Side-chain changes in a nanobody directed at a DUF4177 domain-containing protein

The target was a DUF4177 domain-containing protein from Geodermatophilaceae, or possibly one domain of it: MPAPARAPGLGGLGWATGYRLGVPTWEYASVITANDAESQRAGVSVKLPGGQSERQQGDTSSVLNRLGSEGWELVSYHSSGAGTWGFEQFWLKRQSGS

The starting binder was a nanobody of 124 residues: DVQLVESGGGLVHPGGSLRLSCAASGRTLDDYIVGWFRQAPGKDREFVAAILWSWGFTYYADSVQGRFTISRDNDKNSVYLQMNSLKPEDTAVYYCAATDIWDYPGLGRNPSYWGRGTQVTVSS

Backbone model:
């Protein structure tokens, strides 16, 4: 029977929870990278929900992969600068209530 | 939150040098990019140089590359702009400015904190 228009008895905890929410909620993180072309050094800064931030030398891929393993999905990227600046910013999301 | 106080401006002949200073107070600059903008009479304010505090990375406008050097002193919470080979075109009010890197998308050309400026005049 394919018609689930009304699911009165199917409302186990999983169904009721999904039915009641209707719309997922999200939390966001950001990653900023900076590069110094002269020295070839790179810096990566991460800001998580709740105002936590961290810095690490180098490897943007490593940071993004770590965030991915923690459930973060990349949702936007932009680069910006005034004159000679080389900054990149990534925004990531994951579903709240993980 | 961050207070910025510039000093070191003045009158100098073409080819001369000046060193600008900017003392910051109010909070640590670990998440900040700090630098210099300038505005000549009748012109838009333009980027000159900046230093990303935590990494020490430096950035320059093309017009000053090779002539100006930005640096920082962590102990004095200060930023410096050494200006060499000055030209009449460098005449402007120089402003120290700072922005939290996490405000970057909303402040690409408008840093959150500004000093009052110091006049630099390059004239014969």
């Amino acid at each position: 029977m394919p018609a689930p228009a009304r699911a009165p008895g199917l409302g186990g905890l999983g169904w009721a929870t999904g039915y009641r929410l209707g719309v997922p909620t999200w939390e966001y993180a950001s990653v900023i990278t900076a590069n110094d072309a002269e020295s070839q050094r790179a810096g990566v800064s991460v800001k998580l929900p709740g105002g936590q931030s961290e810095r690490q030398q180098g490897d943007t891929s490593s940071v993004l992969n770590r965030l991915g393993s923690e459930g973060w999905e990349l949702v936007s990227y932009h680069s910006s600068g005034a004159g000679t600046w080389g900054f990149e910013q990534f925004w990531l999301k994951r579903q709240s209530g993980s | 939150d961050v207070q910025l106080v510039e000093s070191g401006g003045g009158l100098v002949h073409p080819g001369g040098s000046l060193r600008l200073s900017c003392a910051a107070s109010g909070r640590t600059l670990d998440d900040y990019i700090v630098g210099w903008f300038r505005q000549a009479p009748g012109k838009d304010r333009e980027f000159v140089a900046a230093i990303l505090w935590s990494w020490g990375f430096t950035y320059y406008a093309d017009s000053v590359q090779g002539r100006f050097t930005i640096s920082r002193d962590n102990d004095k919470n200060s930023v410096y702009l050494q200006m060499n080979s000055l030209k009449p075109e460098d005449t402007a009010v120089y402003y120290c400015a700072a922005t939290d890197i996490w405000d970057y998308p909303g402040l690409g050309r408008n840093p959150s904190y500004w000093g009052r400026g110091t006049q630099v005049t390059v004239s014969s």

The site lay mostly on target strands, taking in S30 to D36, R41 to K47 and H78 to Q89, with loop residues such as S53 and R55 alongside. Both chains are numbered sequentially, without an antibody numbering scheme. All structures were computed models, and the binding outcomes were predicted from them rather than measured. Each trial mutated the incumbent, the best design up to that point, and was compared with it.

Trial 1 combined I33→Y+Y104→F. In CDR1, I33 had rested against target W85 and F87; in CDR3, Y104 had touched target F87 and hydrogen-bonded to S80. The pair was predicted to be tolerated, with no gain, and was not kept. Neither new ring held a steady contact, while binder W55 gained a backbone hydrogen bond to target R41. The original contacts appeared dispensable in this design.

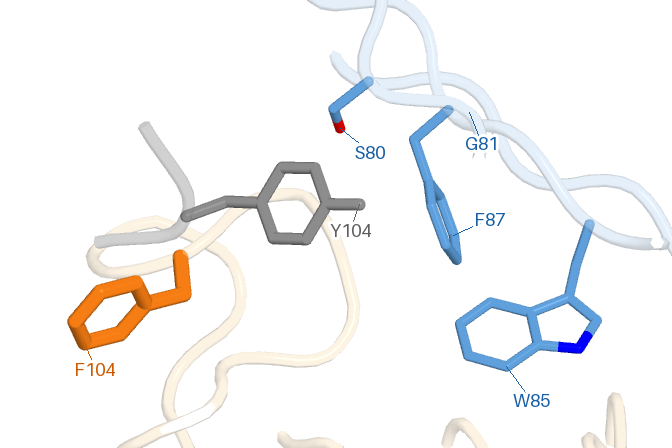
Y104→F near target S80, W85 and F87, with the old side chain gray, the new one orange and target residues blue. Only one of the repeated predictions is pictured each time, with dashes for its possible hydrogen bonds; the description keeps to bonds found in a majority of the models.

Trial 2 made Y104→R+P105→L, replacing that same tyrosine and a CDR3 proline that lay against target Q89. Predicted affinity was about unchanged, and the incumbent stayed. Neither replacement engaged the target consistently, although binder W55 gained a hydrogen bond to target S45. This stretch of CDR3 probably contributed little at this stage.

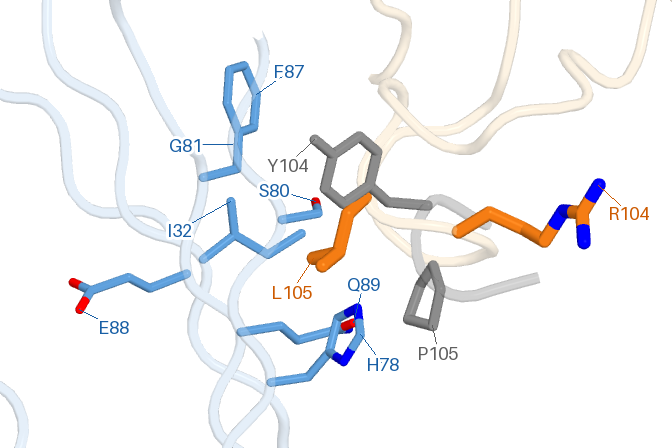
Y104→R+P105→L near target S80, F87 and Q89.

Trial 3 introduced D30→Q+F57→S. In CDR1, D30 had made a backbone hydrogen bond to target R55, and in CDR2, F57 had covered target A34 to D36 and R41 to G43. The mutations were predicted to destabilize the complex severely and were discarded. No reliable binding arrangement emerged. A small polar serine cannot cover the area of a phenyl ring, which made position 57 the likelier cause, though it was not changed alone.

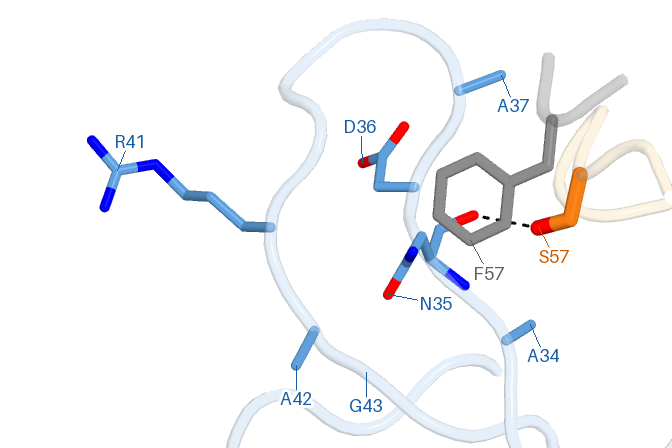
F57→S beside target A34 to D36 and R41 to G43.

Trial 4 paired S54→V+G106→R. In CDR2, S54 had touched target R55, whereas G106 in CDR3 had no regular partner. Predicted affinity rose, and this design became the incumbent. V54 still met target R55, and R106 made no lasting contact. Binder L52 and F57 now reached target W85, and binder W55 reached A34, although binder Y59 lost a hydrogen bond. Valine may have suited the aliphatic stem of the target arginine, but either mutation could have settled the loops.

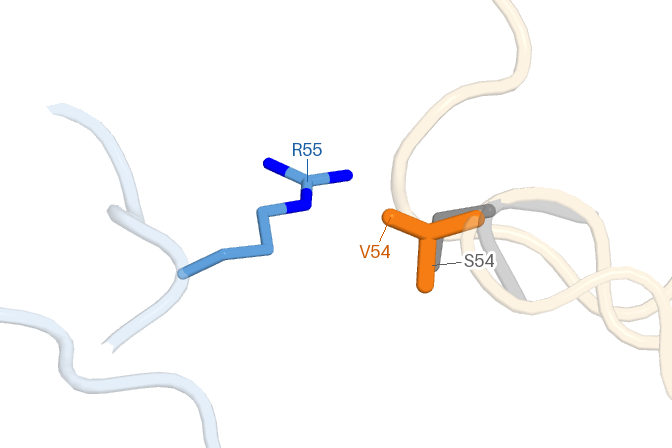
S54→V beside target R55.

Trial 5 tested Y59→F+Y104→R. In CDR2, Y59 had lain against target G83 and W85. Y104 in the new incumbent contacted target H78, S79, S80 and Q89, with a hydrogen bond to the S79 backbone. The combination was expected to reduce affinity and was dropped. F59 retained only W85, and R104 had no steady partner. Arginine had been tolerated here in trial 2, so either the tyrosine now mattered more or the cost came from removing the hydroxyl at position 59.

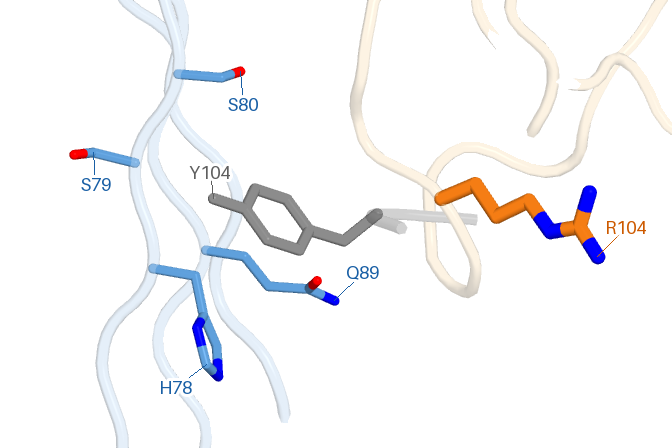
Y104→R near target H78, S79, S80 and Q89.

Trial 6 made V54→Y+F57→R. V54 had touched target R55, and F57 had spanned target A34 to D36, R41, A42 and W85. This was predicted to destabilize the complex, so the incumbent remained. Y54 kept the R55 contact, but R57 reached only A34 and D36, forming no salt bridge with the aspartate. A flexible, charged chain was probably a poor substitute for a flat ring, although the bulkier residue at 54 may have contributed.

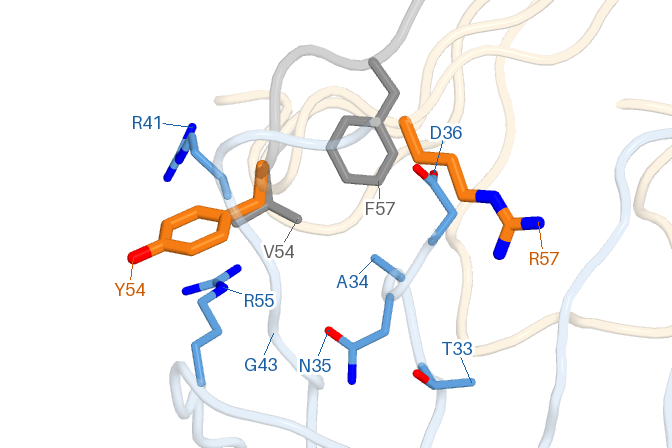
V54→Y+F57→R near target A34, D36, R41 and R55.

Trial 7 combined Y59→F+W102→G. Y59 had contacted target G83 and W85, while W102 in CDR3 had stretched across target S30 to I32, S45 to K47 and S53. Predicted affinity fell, and the variant was set aside. F59 again kept only W85, and G102 merely grazed target Q89. The binder shifted, with its I33 and A50 leaving target W85. Removing an indole that bridged two strands was a plausible cause, though Y59→F had also featured in the previous loss at trial 5.

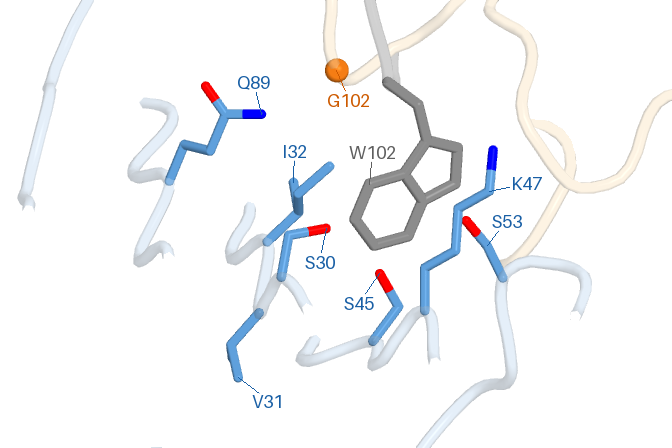
W102→G near target S30, I32, S45 and K47.

Trial 8 introduced F57→L+W102→Y+L107→Y. F57 and W102 had covered the two broad patches just described, and L107 in CDR3 had touched target F87. The set was predicted to be severely damaging and was not retained. The complex could not be modelled with confidence, leaving no contacts to interpret. Shrinking both large aromatics at once may have removed too much buried surface.

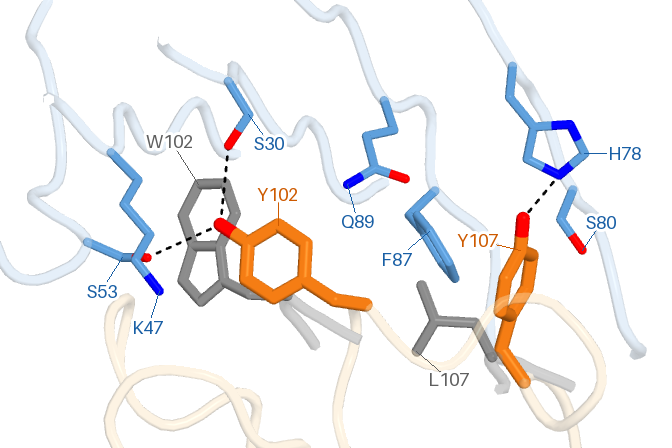
W102→Y+L107→Y near target S30, K47, F87 and Q89.

Trial 9 tested L52→I+W102→F. In CDR2, L52 had sat against target W85 and F87, and W102 had bridged the strands bearing target I32 and K47. Predicted affinity fell sharply, leaving the incumbent in place. I52 touched only F87, and binder I33 and A50 also lost target W85. F102 kept most of the tryptophan's neighbours and gained a backbone hydrogen bond to target Q89. The smaller ring may have seated the binder differently, but the contacts did not fully explain so large a loss.

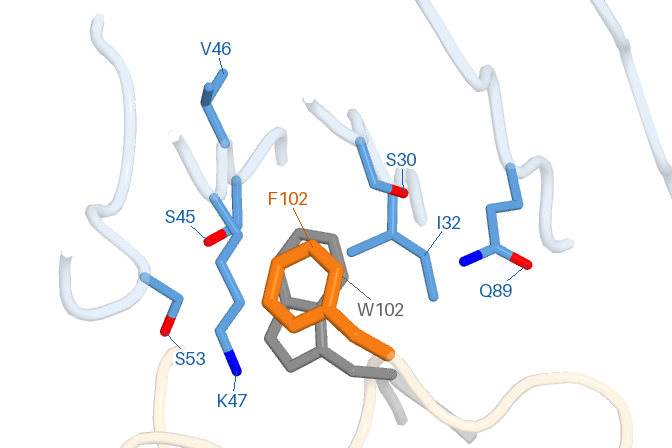
W102→F near target S30, I32, K47 and Q89.

Trial 10 made L52→I+G108→F, again replacing the leucine against target W85 and F87, along with a CDR3 glycine that only brushed target G81. The pair was predicted to stabilize the complex and was carried forward. I52 now held both target aromatics, and F108 reached target A82, plausibly adding nonpolar surface where glycine offered none. Since isoleucine was acceptable here, W102→F became the likelier source of the loss in trial 9.

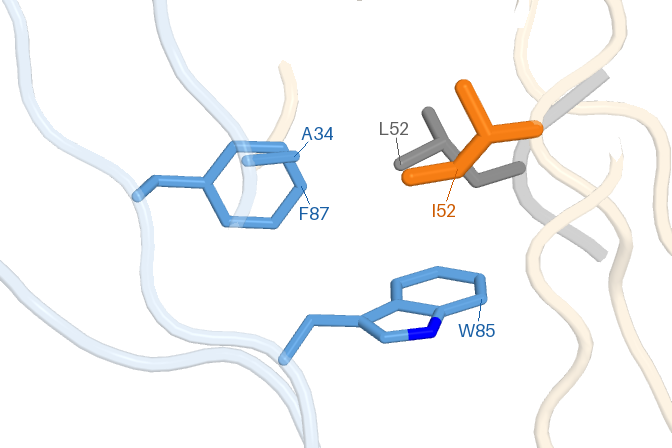
L52→I beside target A34, W85 and F87.

Trial 11 paired G56→K+F57→V in CDR2. G56 had made marginal contact with target R41, while F57 had covered target A34, D36, R41, A42 and W85. The mutations were expected to reduce affinity greatly and were rejected. K56 remained marginal, and V57 kept only R41 and W85. Valine was probably too short to span the patch, and placing a lysine near an arginine may have added charge repulsion.

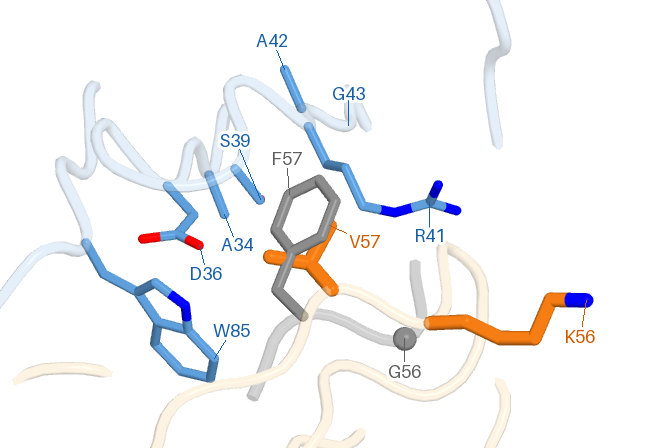
G56→K+F57→V near target A34, D36, R41 and W85.

Trial 12 combined W55→F+T99→V+I101→L. In CDR2, W55 had lain across target A34 and G43 to S45, with a backbone hydrogen bond to R41. In CDR3, T99 had no steady partner, and I101 had touched target I32 and F87. The set was predicted to be advantageous and became the incumbent. F55 kept the same patch and added target R55, without the hydrogen bond; L101 touched only I32, and V99 stayed clear of the target. The smaller ring may have fitted better, but the contacts did not reveal which mutation helped.

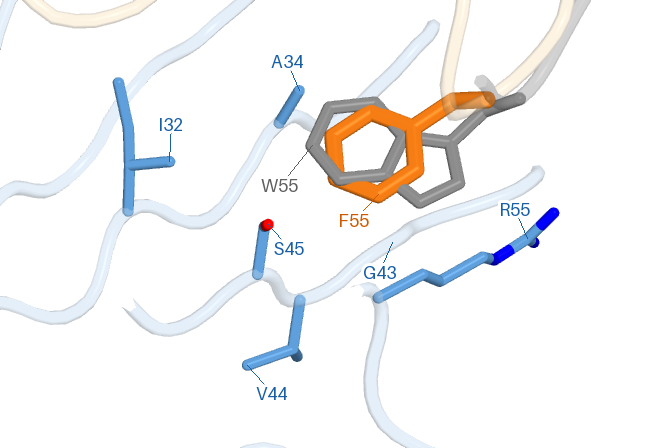
W55→F near target A34, G43 to S45 and R55.

Trial 13 made D30→S+F57→L. Binder D30 no longer had a regular contact, whereas F57 still covered target A34, D36, R41, A42 and W85. Predicted affinity fell, and neither mutation was kept. The new serine also lacked a partner. L57 kept A34, R41 and W85 and added N35, but lost D36 and A42. Leucine seemed to preserve some of the nonpolar contact without matching the reach of the ring.

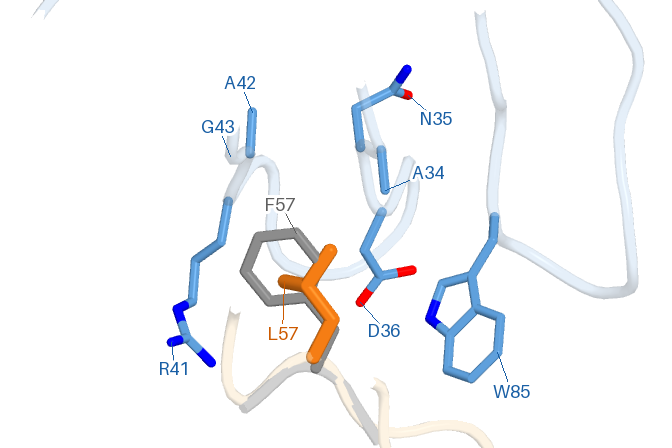
F57→L near target A34, D36, R41 and W85.

Trial 14 tested F55→W+W102→Y. F55 had contacted target A34, G43 to S45 and R55. W102 had touched target I32, S45 to K47 and S53, hydrogen-bonding to S30 and, through the backbone, to Q89. The pair was predicted to destabilize the complex strongly and was discarded. Both new rings made extensive contacts, and Y102 hydrogen-bonded to target S45 and S53, yet binder I33 and A50 lost target W85. Because earlier incumbents had carried W55, suspicion fell mainly on Y102, whose new polar contacts apparently could not replace the fit of the indole.

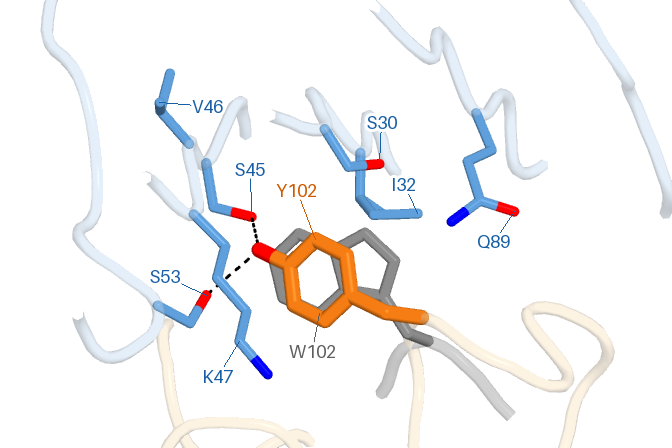
W102→Y near target S30, S45, K47 and S53.

Trial 15 introduced I52→L+F57→V. I52 had rested against target W85 and F87, and F57 had extended from target W85 to A34, D36, R41 and A42. The result was predicted to be highly damaging, and the incumbent stood. L52 preserved both contacts, whereas V57 reached only D36 and W85. With leucine already seen at 52 in earlier incumbents, the short side chain at 57 was the more probable cause, as in trial 11.

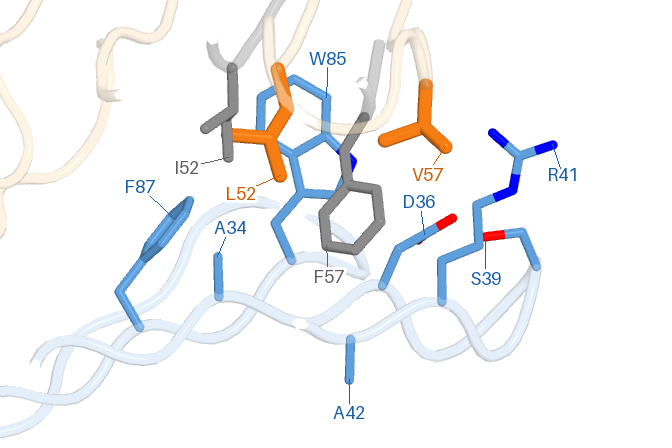
I52→L+F57→V near target A34, D36, W85 and F87.

Trial 16 made V54→P+F55→L+Y104→D. V54 had touched target R55 and formed a backbone hydrogen bond with it, F55 had covered target A34, G43 to S45 and R55, and Y104 now lay against target I32, F87 and Q89. Predicted affinity dropped steeply, and the variant was abandoned. The binder moved: P54 met target I32 and S45, L55 kept most of the ring's neighbours, and D104 had no stable contact. Proline may have distorted CDR2, and aspartate was ill suited to a largely nonpolar patch, but their effects could not be separated.

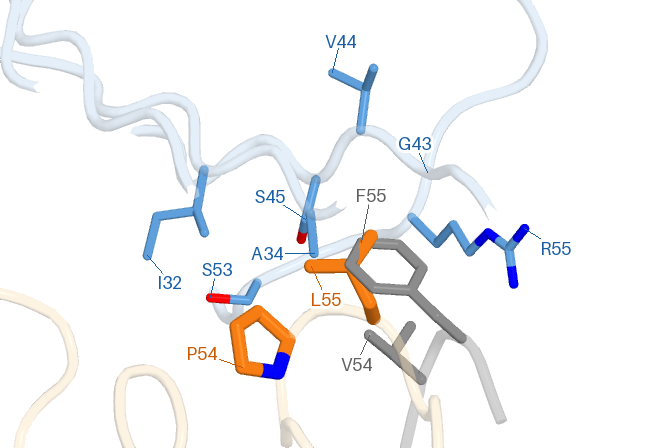
V54→P+F55→L near target I32, G43 to S45 and R55.

Trial 17 paired W102→F+P105→R. W102 had spanned target I32, S45 to K47 and S53, with hydrogen bonds to S30 and Q89; P105 had no steady partner. The mutations were expected to reduce affinity and were not adopted. F102 left the S45 strand for target F87 to Q89, keeping I32, and R105 did not engage the target. The smaller ring apparently could not hold the tryptophan's position, though losing the rigid proline may also have loosened CDR3.

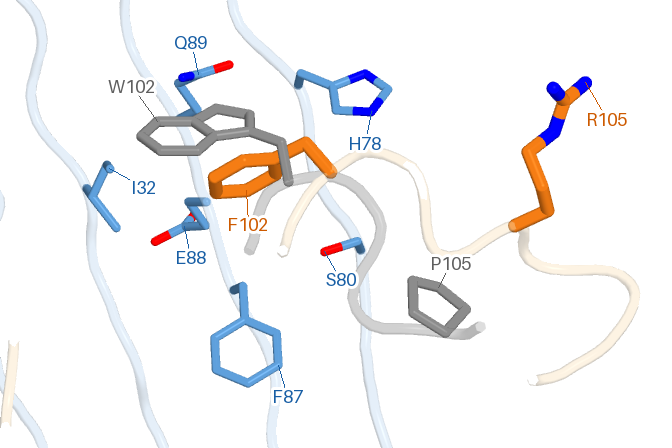
W102→F+P105→R near target I32, F87, E88 and Q89, with the old binder laid onto the new pose.

The best design overall came from trial 12 and carried L52→I+S54→V+W55→F+T99→V+I101→L+G106→R+G108→F. Its interface was modelled with confidence, and its predicted affinity was far above that of the starting nanobody.

Its sequence was: DVQLVESGGGLVHPGGSLRLSCAASGRTLDDYIVGWFRQAPGKDREFVAAIIWVFGFTYYADSVQGRFTISRDNDKNSVYLQMNSLKPEDTAVYYCAAVDLWDYPRLFRNPSYWGRGTQVTVSS

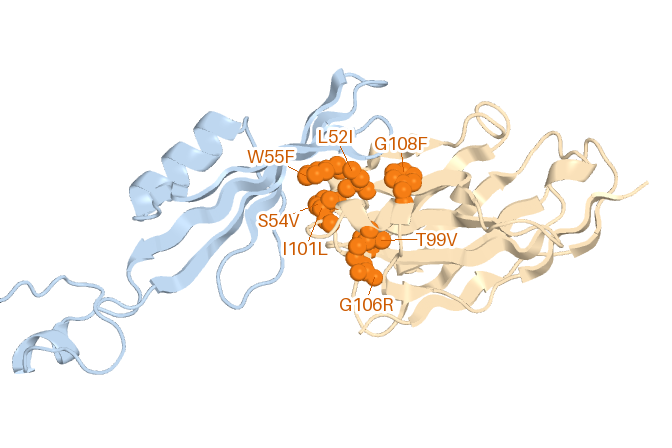
The final complex, with the target pale blue, the binder pale orange and side chains that differ from the start as orange spheres.

Against this target, the predictions favored broad aromatic coverage of the strands from two binder positions: phenylalanine at 57, spanning target A34, D36, R41, A42 and W85, and tryptophan at 102, bridging target S30 and I32 to S45 through K47. Every variant that replaced either was predicted to bind less well, although each carried other mutations too. Around these, the favored design placed aliphatic residues at 33, 50 and 52 against target W85, valine at 54 beside target R55, phenylalanine at 55 over target G43 to S45, and leucine at 101 against target I32. Tyrosines at 59 and 104 and phenylalanine at 108 covered the target segment from A82 to Q89. The predictions argued against smaller or charged residues at 57, against glycine or even another aromatic at 102, and, less firmly, against charge at 104 once that tyrosine was well engaged. Extra hydrogen bonds or salt bridges did not make up for lost aromatic coverage in the models, and several large predicted losses coincided with binder positions 33 and 50 slipping off target W85.